# Changes to a minibinder against a Marinobacter exonuclease

The target was an exonuclease from *Marinobacter*.

Target sequence: MYILDIQASGTGAESYPAEIAWCRMDGSESYSTLINPDSVDGWKAWSHHAARYGLTRQECCERGDTVAYVARRVGDLLKDYPVYSESPIQDQQWLDKLFMSAGKRCPAKLVSIEHAVPSPRRLELHRYLMARRDEHNAAANSLLLARAIRQIKGTATPRSRNQSALSSPFKWLKGFSFVT

Starting binder: MRDFYRFMYELFEAAYEKLRGNPELILQFYHALRQLPREYGDRDKEYFEDAKRIARKLFDEFARRAR

Structure prediction before any mutation:
Amino acid sequence: MYILDIQASGTGAESYPAEIAWCRMDGSESYSTLINPDSVDGWKAWSHHAARYGLTRQECCERGDTVAYVARRVGDLLKDYPVYSESPIQDQQWLDKLFMSAGKRCPAKLVSIEHAVPSPRRLELHRYLMARRDEHNAAANSLLLARAIRQIKGTATPRSRNQSALSSPFKWLKGFSFVT
Amino acid sequence: MRDFYRFMYELFEAAYEKLRGNPELILQFYHALRQLPREYGDRDKEYFEDAKRIARKLFDEFARRAR
Repeated sequence: MYILDIQASGTGAESYPAEIAWCRMDGSESYSTLINPDSVDGWKAWSHHAARYGLTRQECCERGDTVAYVARRVGDLLKDYPVYSESPIQDQQWLDKLFMSAGKRCPAKLVSIEHAVPSPRRLELHRYLMARRDEHNAAANSLLLARAIRQIKGTATPRSRNQSALSSPFKWLKGFSFVT
Repeated sequence: MRDFYRFMYELFEAAYEKLRGNPELILQFYHALRQLPREYGDRDKEYFEDAKRIARKLFDEFARRAR
């Protein structure tokens, strides 16, 4: 199972993927690459909001792989495994643009990370992420998501349920499991 | 950017306290927050203030629905 994250040139309809990262859910492997927008006609726009954490269009041109190479590498990965994303609708749009620009169809449908944990534990997952959210590139974000899922899966339902005086959201979620 | 993430975290914590006993409503609020612009730097304070204002309106709406 894989976690995928995409950072893009912006958020509008003209946006395109600029960084893609993926890692195994178990933390055994991780990869990331910048995507060279000059390898695709029309990938010129760059939102001034997209320059978060210092990434620029020029850096993607200088250090990024071609869309053909990235689409082949990601395509081989995605065809064999479930792929999870924090924002599957938006990441799917950017992923589809990546494959379309390489003359291919995206081989997979992204699934929300909420499905990587049991339904009663979904609030714990989101609370873990909200407490640790900071400025992240795609690589750091994919690793954070994988770590959060492993933490939730590694944490059994708490035995002490009745007297949970929750001052933190994570502890409250464990107490919530008791209530159901 | 840290100010925005801290604000969003604190707002979500307030939602846990205000909406406790209704986990589905808390989850709906979380998804509504995720539709706001996620990654602003300090360079665009106008977008940050708009996002915070919208997030507060969403919180108030969900708090009314819990009553």

None of these binders was made or assayed, so every structure and outcome is a prediction.

## Step 1: Phe12Pro

Phe12, in the binder's first helix, lay against the target's Arg127 and Met130. With proline there, the design ranked worse, and the starting binder remained the parent. The variant could not be placed reliably on the target; proline probably both removed aromatic packing and disturbed the helix.

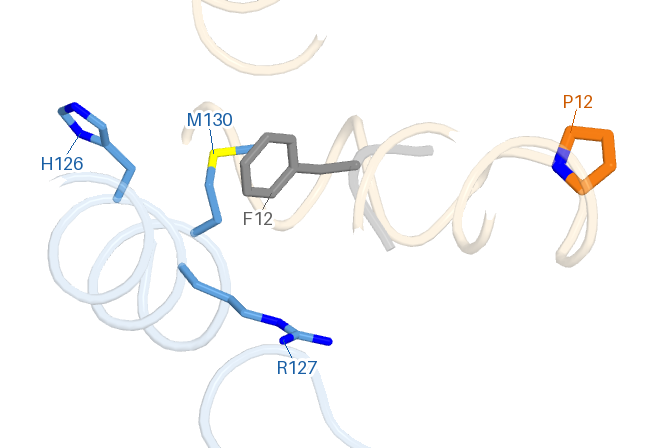
Phe12Pro, overlaid on the parent's pose, with the old side chain gray, the new one orange, and target His126, Arg127 and Met130 blue. In every panel, a dashed line is a polar contact in that particular model; the text goes by what most predictions agree on, which may be fewer bonds.

## Step 2: Pro23Asp and Pro37Gln

In the binder's second helix, Pro23 grazed target Leu123, while Pro37 had no lasting contact. The modelled interface improved, and this variant became the parent. Asp23 rested against Leu123, Gln37 brushed target Arg52 and Met130, and binder Tyr5 and Tyr30 gained hydrogen bonds to target Glu135 and Glu86, respectively. Removing prolines may have regularized the helix, though neither change was tested alone.

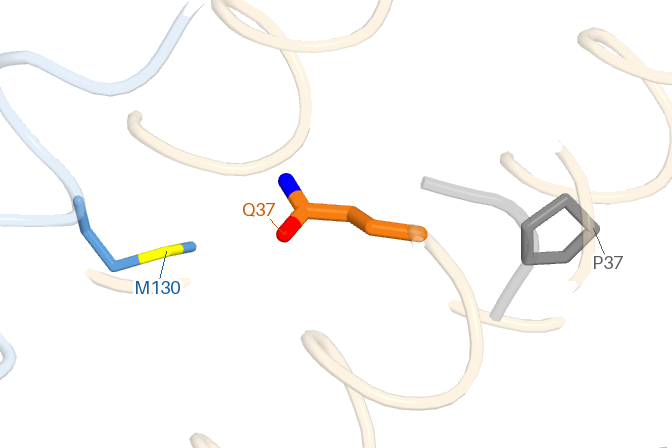
Pro37Gln beside target Met130, with the old binder overlaid on the new pose.

## Step 3: Arg38Ser and Arg65Met

Binder Arg38 hydrogen-bonded to target Ser87; Arg65, in the third helix, had no regular partner. Predicted affinity fell, so both changes were dropped. Met65 met target Trp172, but Ser38 only skimmed target Thr11 and Gln90. Serine may have been too short to replace arginine's bond.

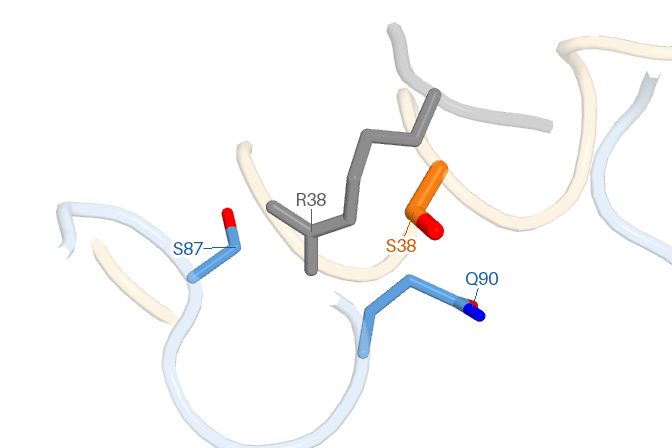
Arg38Ser with target Ser87 and Gln90.

## Step 4: Leu36Gln

Leu36, in the second helix, did not consistently touch the target. The variant ranked about level with the parent and was not kept. Gln36 found no partner either, and the binder shifted, apparently trading some contacts for others of similar value.

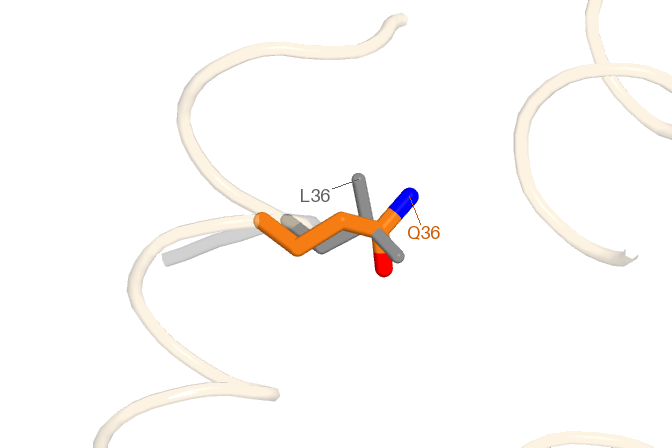
Leu36Gln, with the old binder overlaid on the new pose and no target residue near enough to draw.

## Step 5: Phe62Ala

Phe62, in the third helix, lacked a stable target contact. Predicted affinity held steady, and the parent stayed. Ala62 grazed target Trp172, which binder Leu25 now also reached. The phenyl ring seemed dispensable in this parent.

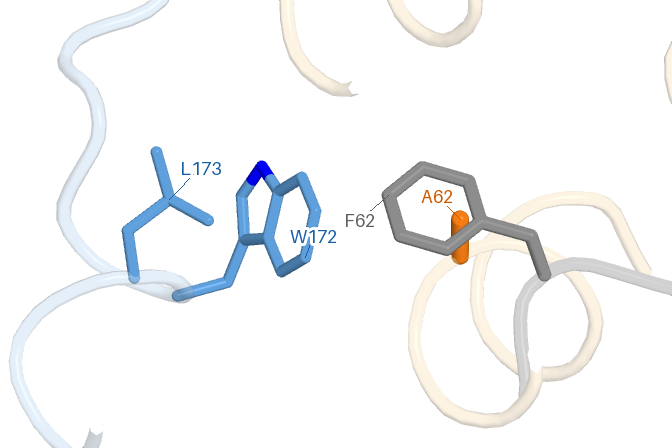
Phe62Ala near target Trp172 and Leu173.

## Step 6: Arg34Phe and Leu58Ile

Arg34, in the second helix, formed a salt bridge with target Glu86 while lying against the similarly charged target Arg133. Binder Leu58 had no persistent contact. The modelled interface was about as good as before, and neither change was retained.

Phe34 lay against target Glu86, Ser87 and Arg133, while Ile58 stayed unengaged. Added packing and relief from repulsion may have offset the lost salt bridge.

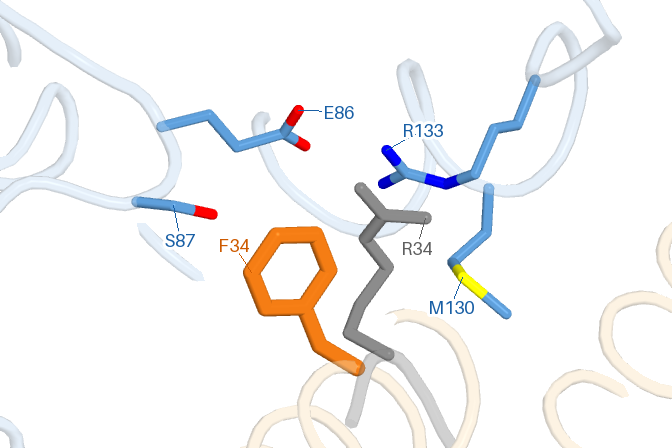
Arg34Phe among target Glu86, Ser87, Met130 and Arg133.

## Step 7: Gly41Gln

Gly41, ending the second helix, lightly touched target His49 and Arg52. The ranking hardly moved, leaving the parent in place. Gln41 made a backbone hydrogen bond with Arg52, but binder Tyr5 lost its bond to target Glu135. A flexible side chain appeared tolerable here, without net benefit.

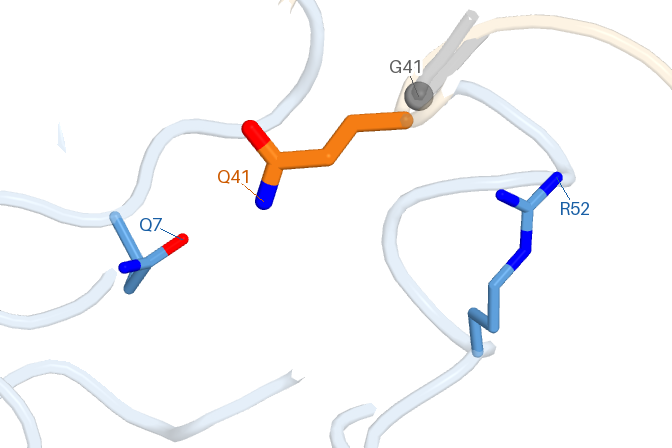
Gly41Gln with target Gln7 and Arg52, the old binder superimposed on the new pose.

## Step 8: Asp42Gly

Asp42, in the loop after the second helix, had no settled target partner. Predicted affinity rose, and the change was carried forward. Gly42 only brushed target Arg52 and Glu135, and two hydrogen bonds disappeared elsewhere, so the contacts did not explain the gain. Glycine may have let the loop turn more easily.

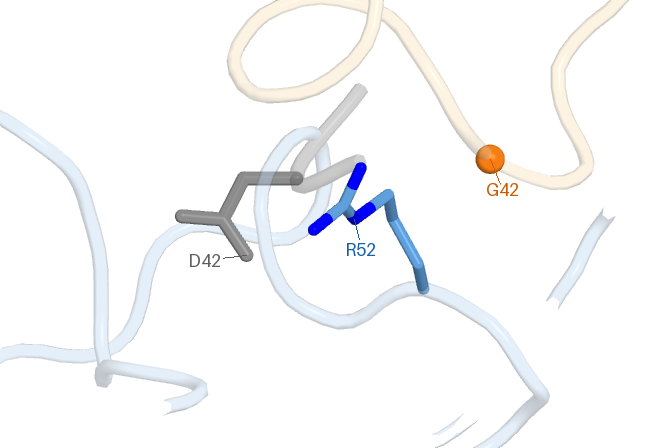
Asp42Gly near target Arg52, the old binder superimposed on the new pose.

## Step 9: Tyr30Leu and Ala32Ile

In the second helix, Tyr30 hydrogen-bonded to target Glu86 and lay against target His126 and Met130; Ala32 was unengaged. The modelled interface deteriorated sharply, and the pair was discarded.

Leu30 kept both packing partners but had no hydroxyl for Glu86, and Ile32 made no lasting contact. Losing tyrosine's ring and polar tip was the likelier cause, although extra bulk at position 32 could have contributed.

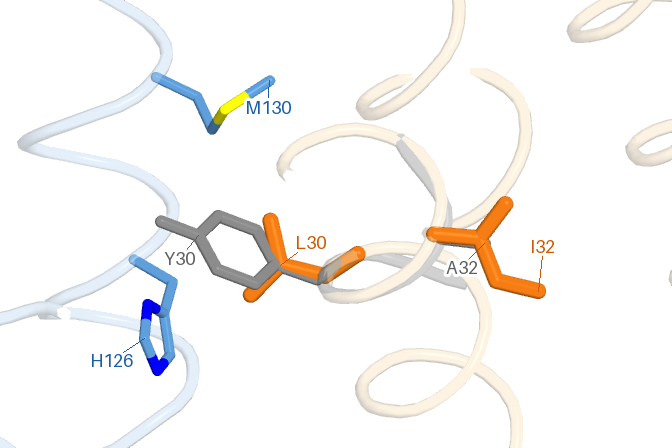
Tyr30Leu and Ala32Ile with target His126 and Met130, the old binder overlaid on the new pose.

## Step 10: Arg43Leu

The binder's loop residue Arg43 had no consistent target contact. Predicted affinity was essentially unchanged, so arginine stayed. Leu43 settled against target His48 and His49, a gain perhaps cancelled as binder Arg38 lost its bond to target Ser87.

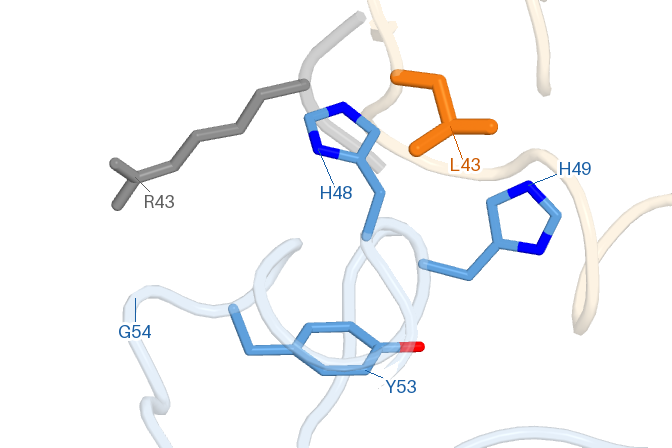
Arg43Leu with target His48, His49, Tyr53 and Gly54.

## Step 11: Tyr5Lys and Glu13Gln

In the first helix, Tyr5 lay across target Arg133, Asp134 and Glu135, and Glu13 formed a salt bridge with target Arg127. This variant ranked far worse and was set aside.

Lys5 touched Arg133 and paired with Asp134, while binder Arg2 lost its own bridge to that aspartate. Gln13 held Arg127 by a hydrogen bond alone. Reduced aromatic coverage, weaker charge pairing or both could have been responsible.

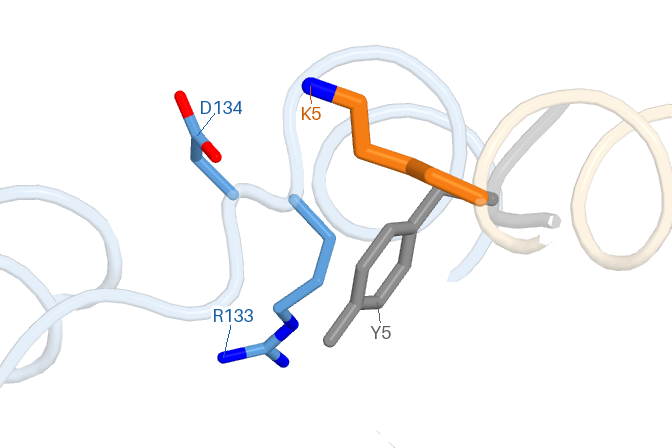
Tyr5Lys with target Arg133 and Asp134, the old binder overlaid on the new pose.

## Step 12: Gln28Ile and Phe48Gln

Neither Gln28, in the second helix, nor Phe48, in the third, reliably touched the target. The design ranked better and became the parent. The new residues had no firm partners either, but binder Met1 now met target Arg132, and binder Arg2 gained a backbone hydrogen bond to target Asp134 and packing against Glu135. The benefit was probably indirect, through repositioning, and could not be assigned to either change.

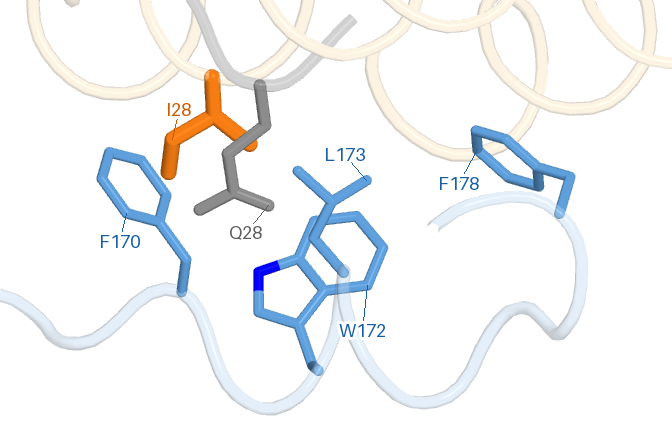
Gln28Ile with target Phe170, Trp172, Leu173 and Phe178.

## Step 13: Gly41Trp

In this parent, binder Gly41 grazed target Arg52 and Glu135. Predicted affinity fell steeply, and glycine was retained. Trp41 pressed against target Arg52, Tyr53 and His136, but the binder moved and its first two residues lost their recent gains. Since glutamine had been tolerated in an earlier parent, tryptophan's rigid bulk was the likely problem.

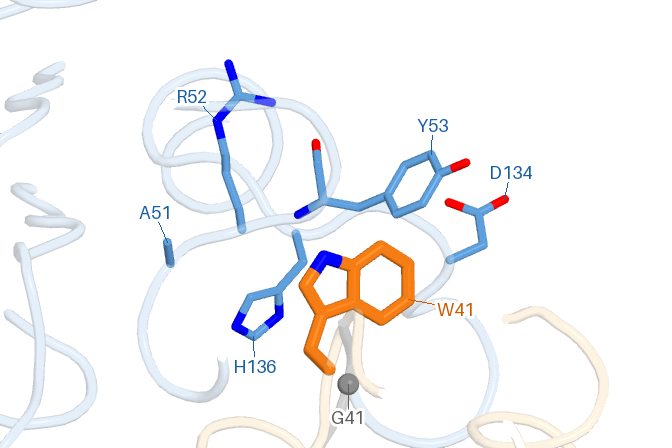
Gly41Trp with target Arg52, Tyr53 and His136, the old binder superimposed on the new pose.

## Step 14: Tyr9Pro and Gln35Ala

Binder Tyr9 rested on target Met130 and Ala131, and binder Gln35 on target Phe178. A large deterioration of the modelled interface left the parent in place. Pro9 kept tyrosine's partners, Ala35 lost Phe178, and the binder's first two residues shed contacts. Proline, lacking a backbone hydrogen-bond donor, plausibly distorted the first helix, though its effect was not isolated.

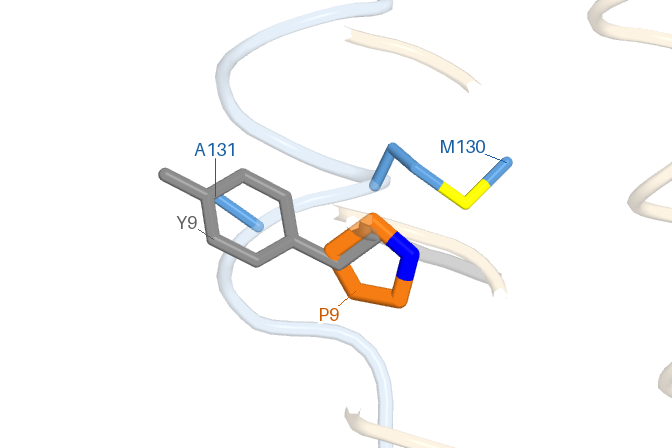
Tyr9Pro beside target Met130 and Ala131.

## Step 15: Gln37Tyr

Binder Gln37 made only glancing contact with target Arg52, Met130 and Arg133. The tyrosine variant ranked much worse and was dropped. Tyr37 lay more fully against Met130 and Arg133, but binder Leu27 and Leu33 came away from target His126 and Met130, respectively, and binder Arg2 lost its backbone bond. The ring may have gained its place by displacing more useful contacts.

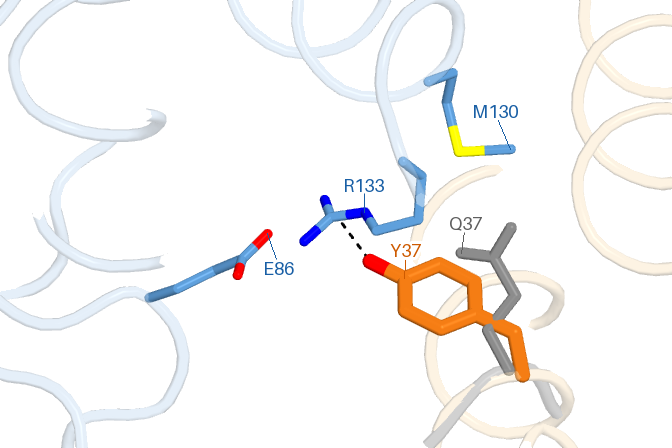
Gln37Tyr with target Glu86, Met130 and Arg133, the old binder overlaid on the new pose.

## Step 16: Ile26Val and Arg34Gly

Binder Ile26 touched target Leu123, while binder Arg34 bridged to target Glu86 and lay along Met130 and Arg133. Predicted affinity fell, and the parent stood. Val26 still reached Leu123, but Gly34 merely brushed Arg133. Unlike phenylalanine earlier, glycine offered almost no packing in exchange for the salt bridge and may have loosened the helix. The smaller valine could also have mattered.

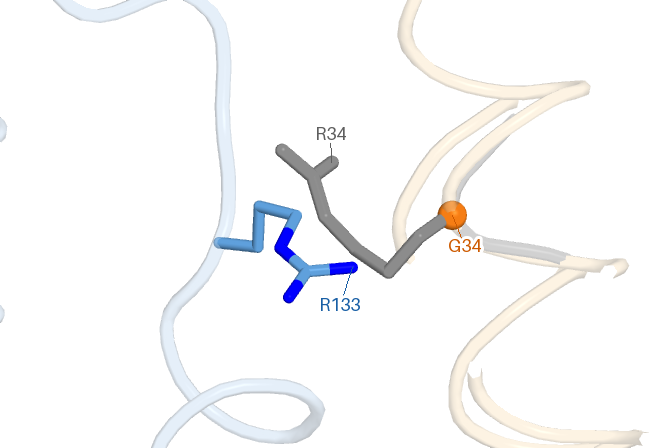
Arg34Gly near target Arg133, the old binder superimposed on the new pose.

## The best design

The step 12 design was best overall, ranking far better than the start with a confidently modelled interface. It carried Pro23Asp, Gln28Ile, Pro37Gln, Asp42Gly and Phe48Gln.

Final binder: MRDFYRFMYELFEAAYEKLRGNDELILIFYHALRQLQREYGGRDKEYQEDAKRIARKLFDEFARRAR

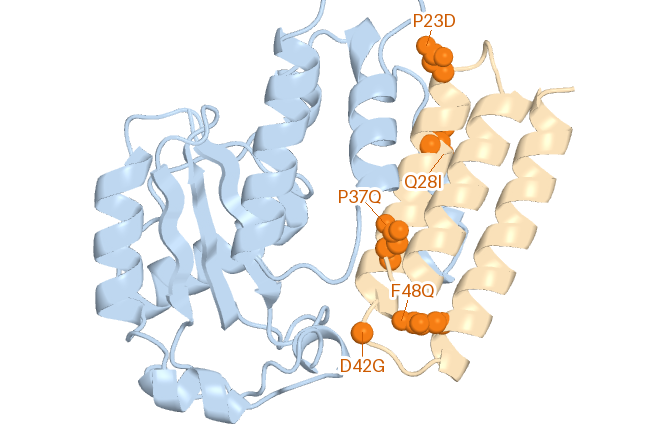
The final complex, with the target pale blue, the binder pale orange and side chains that differ from the start as orange spheres.

## What this target wants from a binder

The predictions favored aromatic and aliphatic side chains along the target's Leu123 to Glu135 stretch. Binder Tyr5, Tyr9, Phe12, Tyr16 and Tyr30 supplied the rings, supported by Ile26, Leu27 and Leu33. An acid at binder position 13 appeared to suit target Arg127, and a long polar side chain seemed preferable at 38. Position 34 accepted arginine or phenylalanine, suggesting that packing could substitute for charge pairing. Several of these preferences rested on paired changes and remained tentative.

The models also favored glycine at loop position 42, Ile28 together with Gln48, and helices without proline. They disfavored trimming the interface aromatics or adding bulky rings at 37 and 41, where new local contacts came with losses elsewhere.